Researcher: The target is the acyl carrier protein of Methylomagnum ishizawai: MPQASQVHQWMISYLGELLDLPEADIDPEAHLANYGLDSTDVMVIAGALEEQFSLEVDPIFFLRNATVKDIVDDLKNSGIVG

The starting antibody Fv is: VH: QVQLQESGAELVRPGASVKLSCKASGYTFTFYVVNWVKQRPGQGLEWIGNIFAYNDFTNYNQKFKDKATLTVDKSSNTAYIQLSSPTSEDSAVYYCTRKIVRKEYWGQGTTLTVSA VL: DIQLTQSPALMSASPGEKVTMTCSASSSVNEVYWYQQKPRSSPKPWIYLISNLASGVPARFSGSGSGTSYSLTISSMEAEDAATYYCQQNENLLATFGGGTKLELK

Computed backbone of the complex, before any changes:
């Protein structure tokens, strides 16, 4: 079972790559929509997270206006990550 | 650098199945979706479908559901489009793309010619 | 499927003229993109999510719209802007292209 901190850091690194931004510029409390991501992008992010950690995740956790912090907290509260 | 290298031009007879490839490099292939786009000579762009590289989940334009089959090979970072029973209507340039809203990459295109 | 109708199919403009072309959707969409294509070249991403210019796109370009009506505007035509422009939507994991607007230099 992956730890919440591992998922959090991976999401920061992944978004940095996706957006061509330094990790320091990825705000885990900013809404994903603030980065100009569309609905297909959100599904791509969900798929990448599932692949990386061998998880099954309800796509609802990845709403456009969700944040990295919200996603990780939801996964932890659902018992999917430690 | 992200690159999508498509296979070379193909000349096929009607009815002979054909499979075009799109080799990806410069990114983690399984984290993204690959799109395929058709353009006949002098015509506009048509979206064929997409495939999520990690689990083979596909979405097709209804026009192409019985014509095109999209697959991926994770070990070679390659996406494929297979065209069944080609006709002259299938003669076109076929593009693969990796689309993310701020960063979209297009292959150079593969010209397919279906001879009489 | 959502259908996109681009107007006009063909237009021309002299250097310095303002150019506006439109993209109409058969139902409401929120995720609209524009692509520029020149002969013998792959399409280039031009405008993403209605109004954001892709990297390297000159500031004279802009995009606008909502609901079913979208437009691409060039504030002052340049010779290098002669090309075919396509709009695209990709709601619900399904994409559609418009038929294109060919812009020629007069």
């Amino acid at each position: 079972m992956p730890q919440a901190s591992q998922v959090h850091q991976w999401m920061i690194s992944y978004l940095g790559e996706l957006l061509d931004l330094p990790e320091a510029d990825i705000d885990p409390e900013a809404h994903l929509a603030n980065y100009g991501l569309d609905s297909t992008d959100v599904m791509v992010i969900a798929g990448a997270l599932e692949e990386q950690f061998s998880l099954e995740v309800d796509p609802i956790f990845f709403l456009r206006n969700a944040t990295v912090k919200d996603i990780v907290d939801d996964l932890k509260n659902s018992g999917i990550v430690g | 650098q992200v690159q999508l290298q498509e296979s070379g031009a193909e000349l096929v007879r009607p009815g002979a199945s054909v499979k075009l490839s799109c080799k990806a490099s410069g990114y983690t292939f399984t984290f993204y979706v690959v799109n395929w786009v058709k353009q006949r000579p002098g015509q506009g762009l048509e979206w064929i479908g997409n495939i999520f590289a990690y689990n083979d989940f596909t979405n097709y334009n209804q026009k192409f559901k019985d014509k095109a089959t999209l697959t991926v090979d994770k070990s070679s970072n390659t996406a494929y489009i297979q065209l069944s029973s080609p006709t002259s209507e299938d003669s076109a340039v076929y593009y693969c793309t990796r689309k993310i809203v701020r960063k979209e990459y297009w292959g150079q295109g593969t010209t397919l010619t279906v001879s009489a | 499927d959502i259908q996109l109708t681009q107007s006009p199919a063909l237009m021309s403009a002299s250097p310095g003229e303002k150019v506006t072309m439109t993209c109409s959707a058969s139902s409401s969409v929120n995720e609209v993109y524009w692509y520029q294509q020149k002969p013998r070249s792959s399409p280039k991403p031009w405008i993403y999510l209605i109004s954001n210019l892709a990297s390297g796109v000159p500031a004279r370009f802009s995009g606008s719209g909502s609901g079913t009506s979208y437009s691409l505007t060039i504030s002052s035509m340049e010779a290098e802007d002669a090309a075919t422009y396509y709009c695209q939507q990709n709601e619900n994991l399904l994409a559609t292209f418009g038929g294109g607007t060919k812009l020629e230099l007069k």

Where do they meet?

Modeller: Mainly along the target's helical stretch from Ser39 to Glu51 and the preceding loop, which holds Asp38. Hydrophobic Met43 and Val44 lie between acidic patches. Binder residues carry VH or VL, numbered sequentially along each chain; the others are the target's. All structures and binding changes here are predictions, not measurements.

Researcher: What does VH phenylalanine 52 to leucine do?

Modeller: It is predicted to weaken binding. The ring in CDR-H2 rests on Met43 and Val44, and the smaller leucine may cover them less well, though its pose is too uncertain to tell.

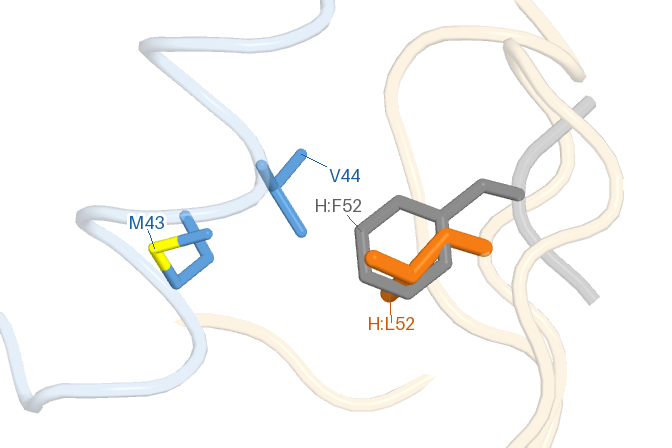
VH Phe52 to leucine near Met43 and Val44, with the old side chain gray, the new orange and the target blue. Here and below, any dashes link polar atoms that lie close in one sampled model; the text goes by what most predictions agree on, which may be fewer bonds.

Researcher: And VL tyrosine 33 to lysine?

Modeller: Predicted affinity falls. This CDR-L1 tyrosine hydrogen-bonds to Asp38. Lysine offers a complementary charge but yields no reliable pose, so charge alone seems insufficient.

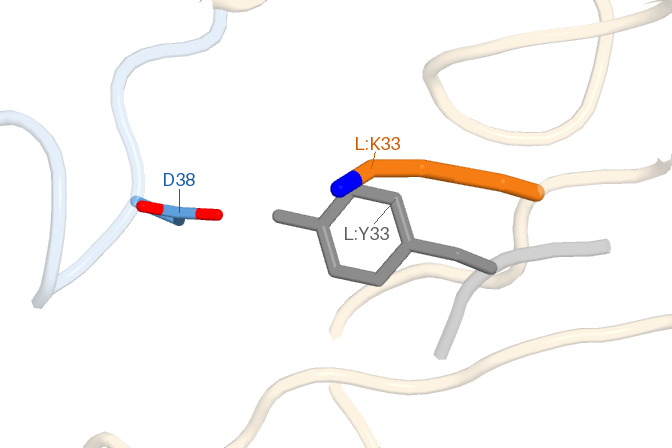
VL Tyr33 to lysine, with Asp38.

Researcher: What about VL asparagine 90 to valine with VL leucine 93 to isoleucine?

Modeller: The pair is predicted to impair binding. In CDR-L3, the asparagine hydrogen-bonds to Asp38 and Thr40, which valine's side chain cannot do, and the leucine touches Thr40 and Met43. The new pose is uncertain, and neither edit can be singled out.

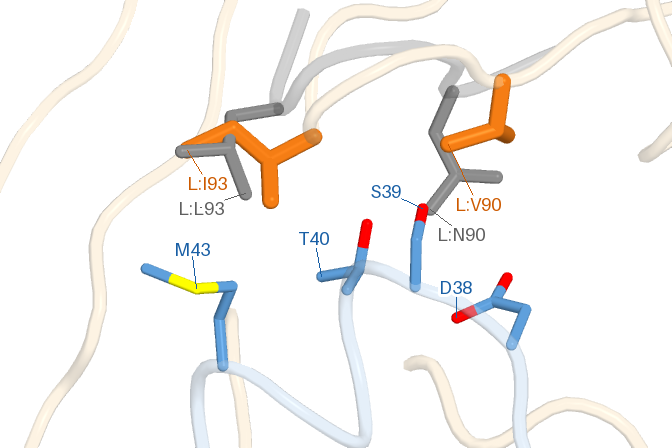
VL Asn90 to valine and Leu93 to isoleucine, with Asp38, Ser39, Thr40 and Met43.

Researcher: VL leucine 93 to tryptophan, on its own?

Modeller: Predicted affinity is lower, again without a dependable pose. Tryptophan may be too bulky for leucine's place against Thr40 and Met43.

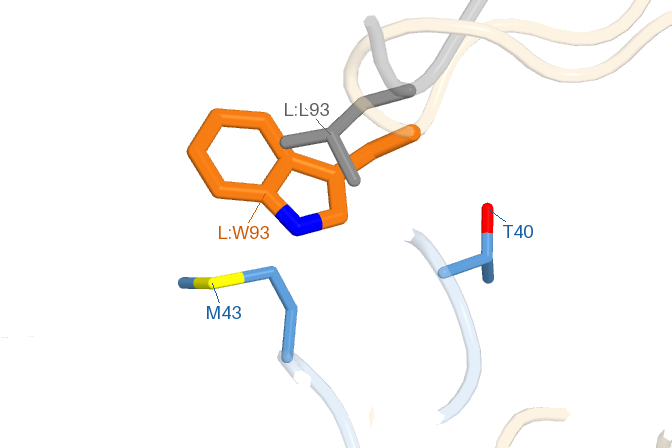
VL Leu93 to tryptophan, with Thr40 and Met43.

Researcher: How does VL tyrosine 33 to histidine fare?

Modeller: It is predicted to strengthen binding, and this design becomes the parent, the best so far and the base for further edits. Histidine keeps the hydrogen bond to Asp38 and also presses against it, while VH Lys99 gains a salt bridge there. A compact polar ring may let partners gather around that carboxylate.

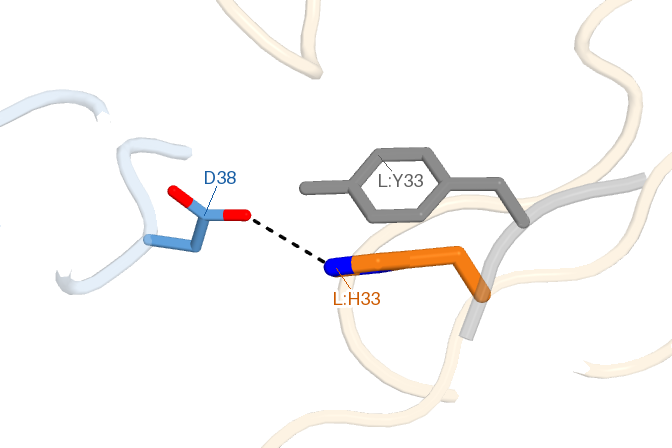
VL Tyr33 to histidine, with Asp38.

Researcher: Suppose VH phenylalanine 31 to histidine, VH tyrosine 54 to histidine and VL asparagine 92 to glycine come together?

Modeller: Predicted affinity rises, and all three carry forward. VH His31 keeps Ala48 and Glu51 but leaves Tyr14. VH His54 stays against Glu51, reaches Gly47 and hydrogen-bonds to Glu50. VL position 92 has no lasting contact either way. Histidines plausibly suit this acidic patch, but the credit cannot be divided.

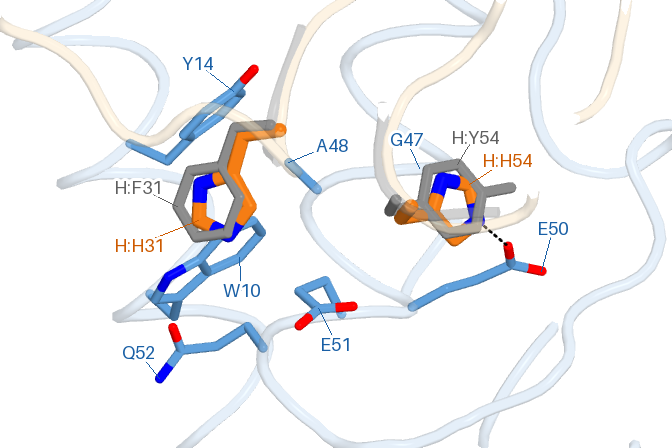
VH Phe31 and Tyr54 to histidine, with Tyr14, Gly47, Ala48, Glu50 and Glu51.

Researcher: And VL asparagine 90 to serine?

Modeller: This is predicted to stabilize the complex and joins the parent. Serine retains the hydrogen bond to Asp38 and trades the one to Thr40 for a backbone-mediated bond with Ser39. That exchange does not clearly explain the gain.

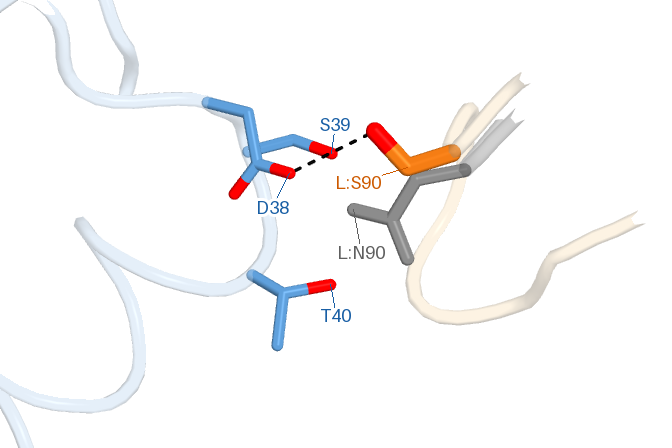
VL Asn90 to serine, with Asp38, Ser39 and Thr40.

Researcher: What about VH phenylalanine 29 to serine, with VL serine 90 to asparagine, a reversal?

Modeller: Together they are predicted to improve binding, giving a new parent. The asparagine holds Asp38 without the Ser39 bond. VH position 29 has no steady contact before or after, yet VH His31 gains Gly47, VH Phe52 gains Thr40 and VH Phe57 gains Met43, while some contact with Leu18 goes. Since the reversal undoes a favorable edit, VH Ser29 may be helping indirectly, by resettling CDR-H1.

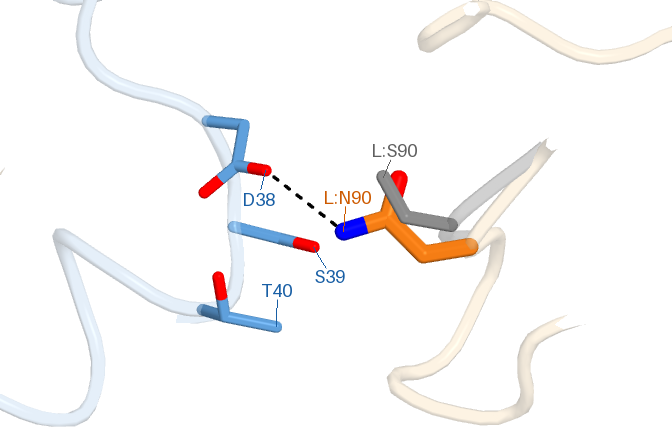
VL Ser90 to asparagine, with Asp38, Ser39 and Thr40, the old binder laid onto the new pose.

Researcher: Take VH histidine 31 to serine, VH phenylalanine 52 to leucine and VL leucine 49 to phenylalanine.

Modeller: Predicted affinity drops. VH Ser31 bonds to the Val44 backbone but gives up Ala48 and the hydrogen bond to Glu51. VH Leu52 keeps only Met43, echoing the concern from the first round. VL Phe49 touches the same residues as leucine, so the VH losses look the likelier cause.

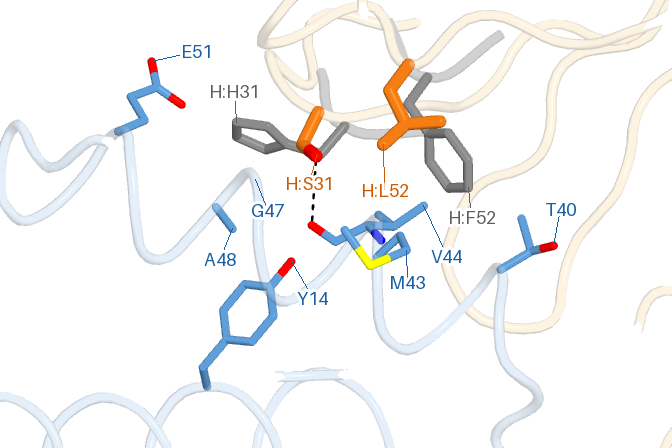
VH His31 to serine and Phe52 to leucine, with Thr40, Met43, Val44, Gly47, Ala48 and Glu51.

Researcher: VH tyrosine 32 to isoleucine, plus VH arginine 102 to leucine?

Modeller: They are predicted to destabilize the complex. Either residue at VH 32 just grazes Val44. In CDR-H3, leucine preserves the contacts with Gly36, Leu37 and Asp41 but loses arginine's hydrogen bond to the Tyr35 backbone. Removing a positive charge near an acidic surface may also cost something.

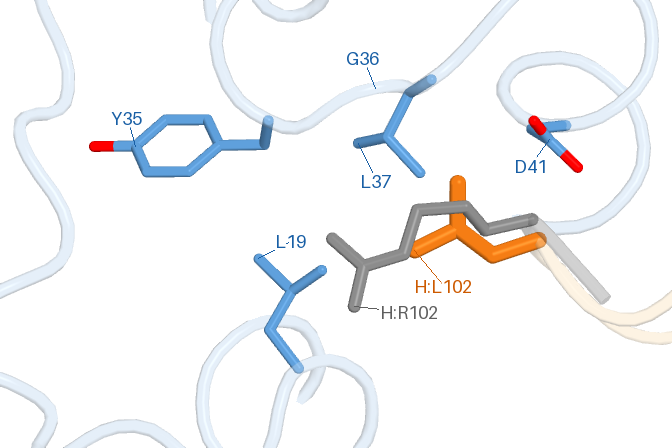
VH Arg102 to leucine, with Tyr35, Gly36, Leu37 and Asp41.

Researcher: What does VL valine 32 to phenylalanine do?

Modeller: Predicted affinity is about the same, and the parent stays. Neither side chain engages the target consistently.

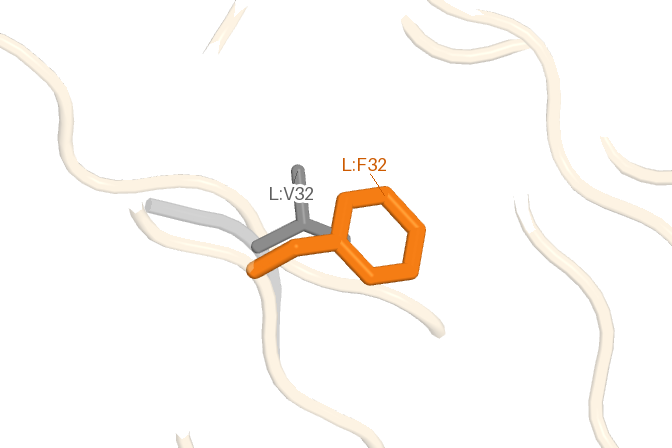
VL Val32 to phenylalanine, with no target residue close enough to draw.

Researcher: And VH valine 34 to serine?

Modeller: Predicted affinity hardly moves, so the edit is not kept. This position also lacks steady target contact, whether hydrophobic or polar.

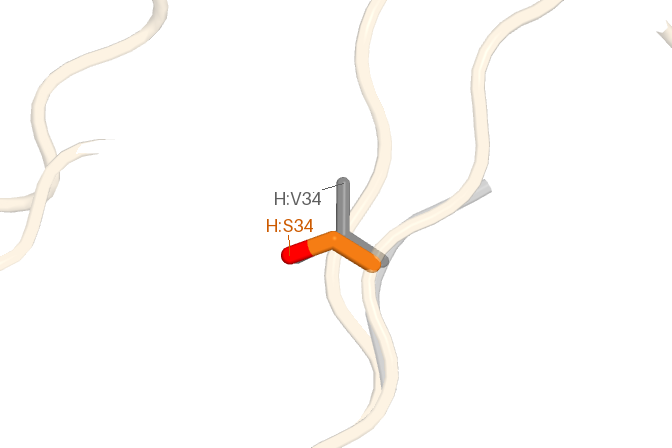
VH Val34 to serine, with no target residue near enough to show.

Researcher: How about VH histidine 31 to tyrosine, VH valine 33 to phenylalanine and VL leucine 93 to histidine?

Modeller: The combination is predicted to weaken binding greatly. VH Tyr31 bonds to the Gly47 backbone instead of Glu51, VH Phe33 shifts from Val44 to Thr40 and Met43, and VL His93 loses Met43. VH His54 also loses its bond to Glu50. Larger rings may displace the helix, and new hydrogen bonds from VL Tyr48 to Asp38 and Asp41 apparently cannot compensate.

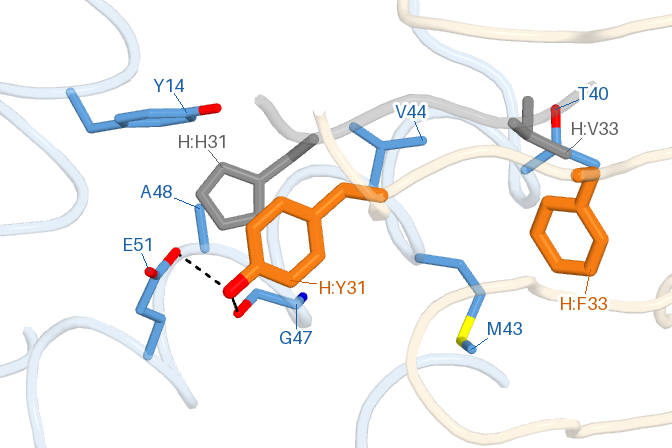
VH His31 to tyrosine and Val33 to phenylalanine, with Thr40, Met43, Val44, Gly47 and Glu51.

Researcher: VL leucine 93 to phenylalanine?

Modeller: Predicted affinity is lower. Both side chains touch Ser39, Thr40, Met43 and Leu63, but VH Phe57 loses Pro59. As with tryptophan, leucine's shape seems to fit better than a ring.

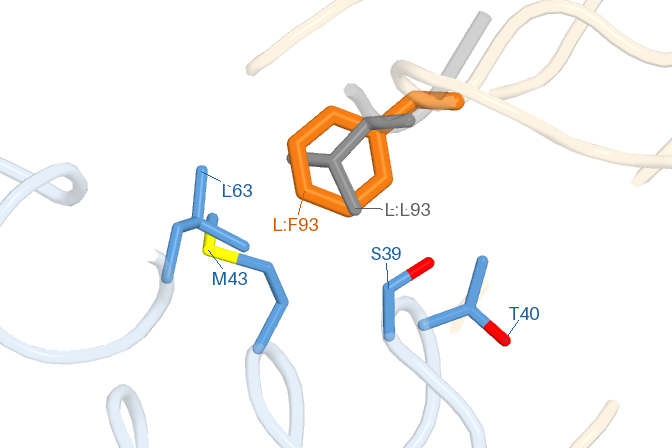
VL Leu93 to phenylalanine, with Ser39, Thr40, Met43 and Leu63.

Researcher: And VH phenylalanine 57 to leucine?

Modeller: It is predicted to leave binding essentially unchanged, and the parent stands. The ring lies against Met43 and Pro59, whereas leucine only brushes them, suggesting that this contact contributes little.

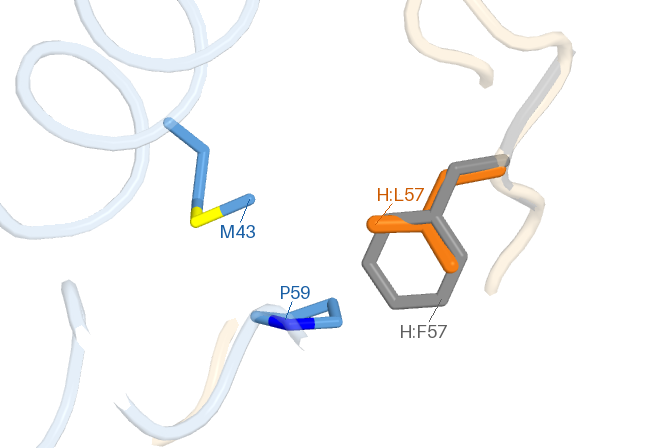
VH Phe57 to leucine, with Met43 and Pro59.

Researcher: What about VH tyrosine 32 to phenylalanine, VH valine 101 to isoleucine and VL glutamate 31 to methionine?

Modeller: Predicted affinity falls sharply. VH position 32 still skims Val44, and VH Ile101 adds Asp41 to valine's contacts with Leu18, Val44 and Ile45. Methionine removes a like charge beside Asp38 but forfeits glutamate's hydrogen bonds to the Ser39 side chain and backbone. Those may outweigh the repulsion, though VH His54 also loses Glu50 and no edit is isolated.

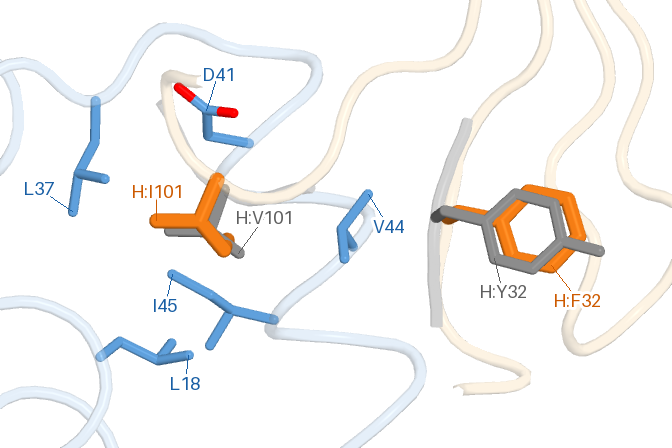
VH Val101 to isoleucine and Tyr32 to phenylalanine, with Leu18, Leu37, Asp41, Val44 and Ile45.

Researcher: VH tyrosine 32 to proline, alone?

Modeller: It is predicted to impair binding. Both residues scarcely reach Val44, so contacts do not explain it. Tyrosine may support the shape of CDR-H1, which proline could distort.

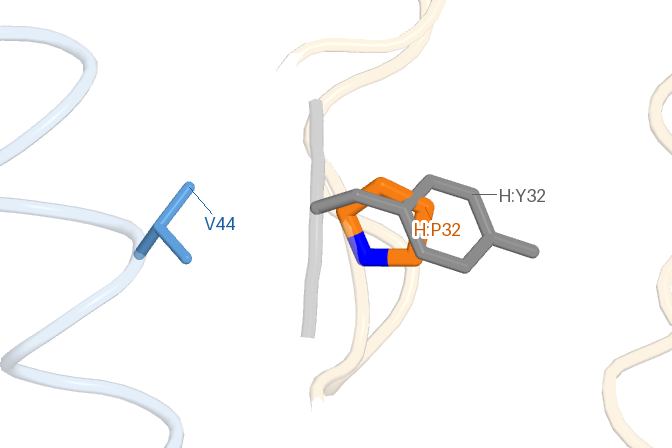
VH Tyr32 to proline, with Val44.

Researcher: And VH tyrosine 32 to glutamine, VH isoleucine 100 to proline and VL histidine 33 to tyrosine?

Modeller: Predicted affinity is far lower. VH Gln32 is as marginal against Val44 as tyrosine, and VH Pro100 grazes it where isoleucine had no steady contact. VL Tyr33 keeps the Asp38 contacts but undoes an earlier gain. VH Val33 loses Val44 and VH His54 loses Glu50, perhaps because the loops shift.

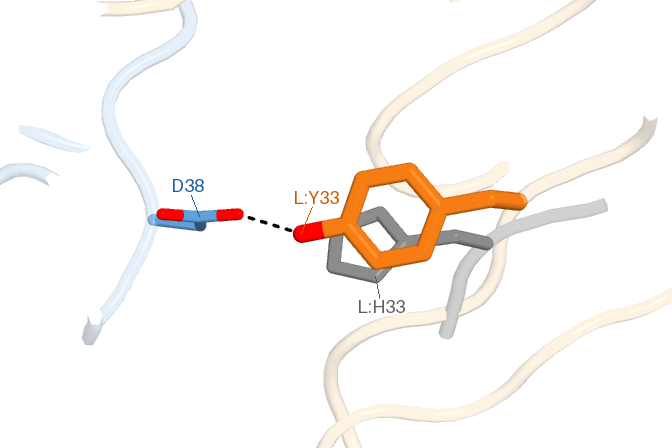
VL His33 to tyrosine, with Asp38.

Researcher: Which design comes out best overall?

Modeller: The parent from round eight, with VH Ser29, His31 and His54, and VL His33 and Gly92. Its modelled interface is confident, and its predicted affinity is far higher than the starting design's.

Its sequence is: VH: QVQLQESGAELVRPGASVKLSCKASGYTSTHYVVNWVKQRPGQGLEWIGNIFAHNDFTNYNQKFKDKATLTVDKSSNTAYIQLSSPTSEDSAVYYCTRKIVRKEYWGQGTTLTVSA VL: DIQLTQSPALMSASPGEKVTMTCSASSSVNEVHWYQQKPRSSPKPWIYLISNLASGVPARFSGSGSGTSYSLTISSMEAEDAATYYCQQNEGLLATFGGGTKLELK

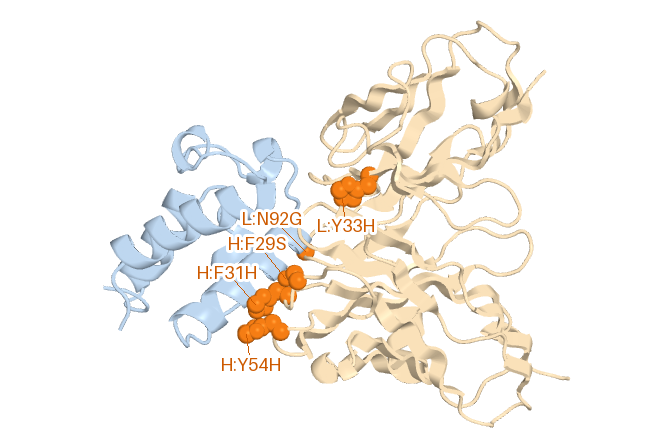
The whole final complex, target pale blue and binder pale orange, with side chains that differ from the start as orange spheres.

Researcher: So what does this target want from a binder?

Modeller: The predictions favor polar partners around Asp38 and Ser39: histidine at VL 33, asparagine or serine at VL 90, and probably glutamate at VL 31. VH Lys99 pairs with Asp38 and Asp41, and VH Arg102 holds the adjoining loop. The middle of the helix appears to want closely fitted hydrophobic groups, namely VH Val33, Phe52 and Val101, and VL Leu93. At the far end, histidines at VH 31 and 54 meet Glu51 and Glu50; every large predicted loss includes a broken bond to Glu50, though that may be a symptom.

The predictions argue against rings at VL 93, lysine at VL 33, leucine at VH 52 and proline at VH 32. They also suggest caution in trading hydrogen bonds for hydrophobic bulk, or assuming that a residue with little target contact is free to change.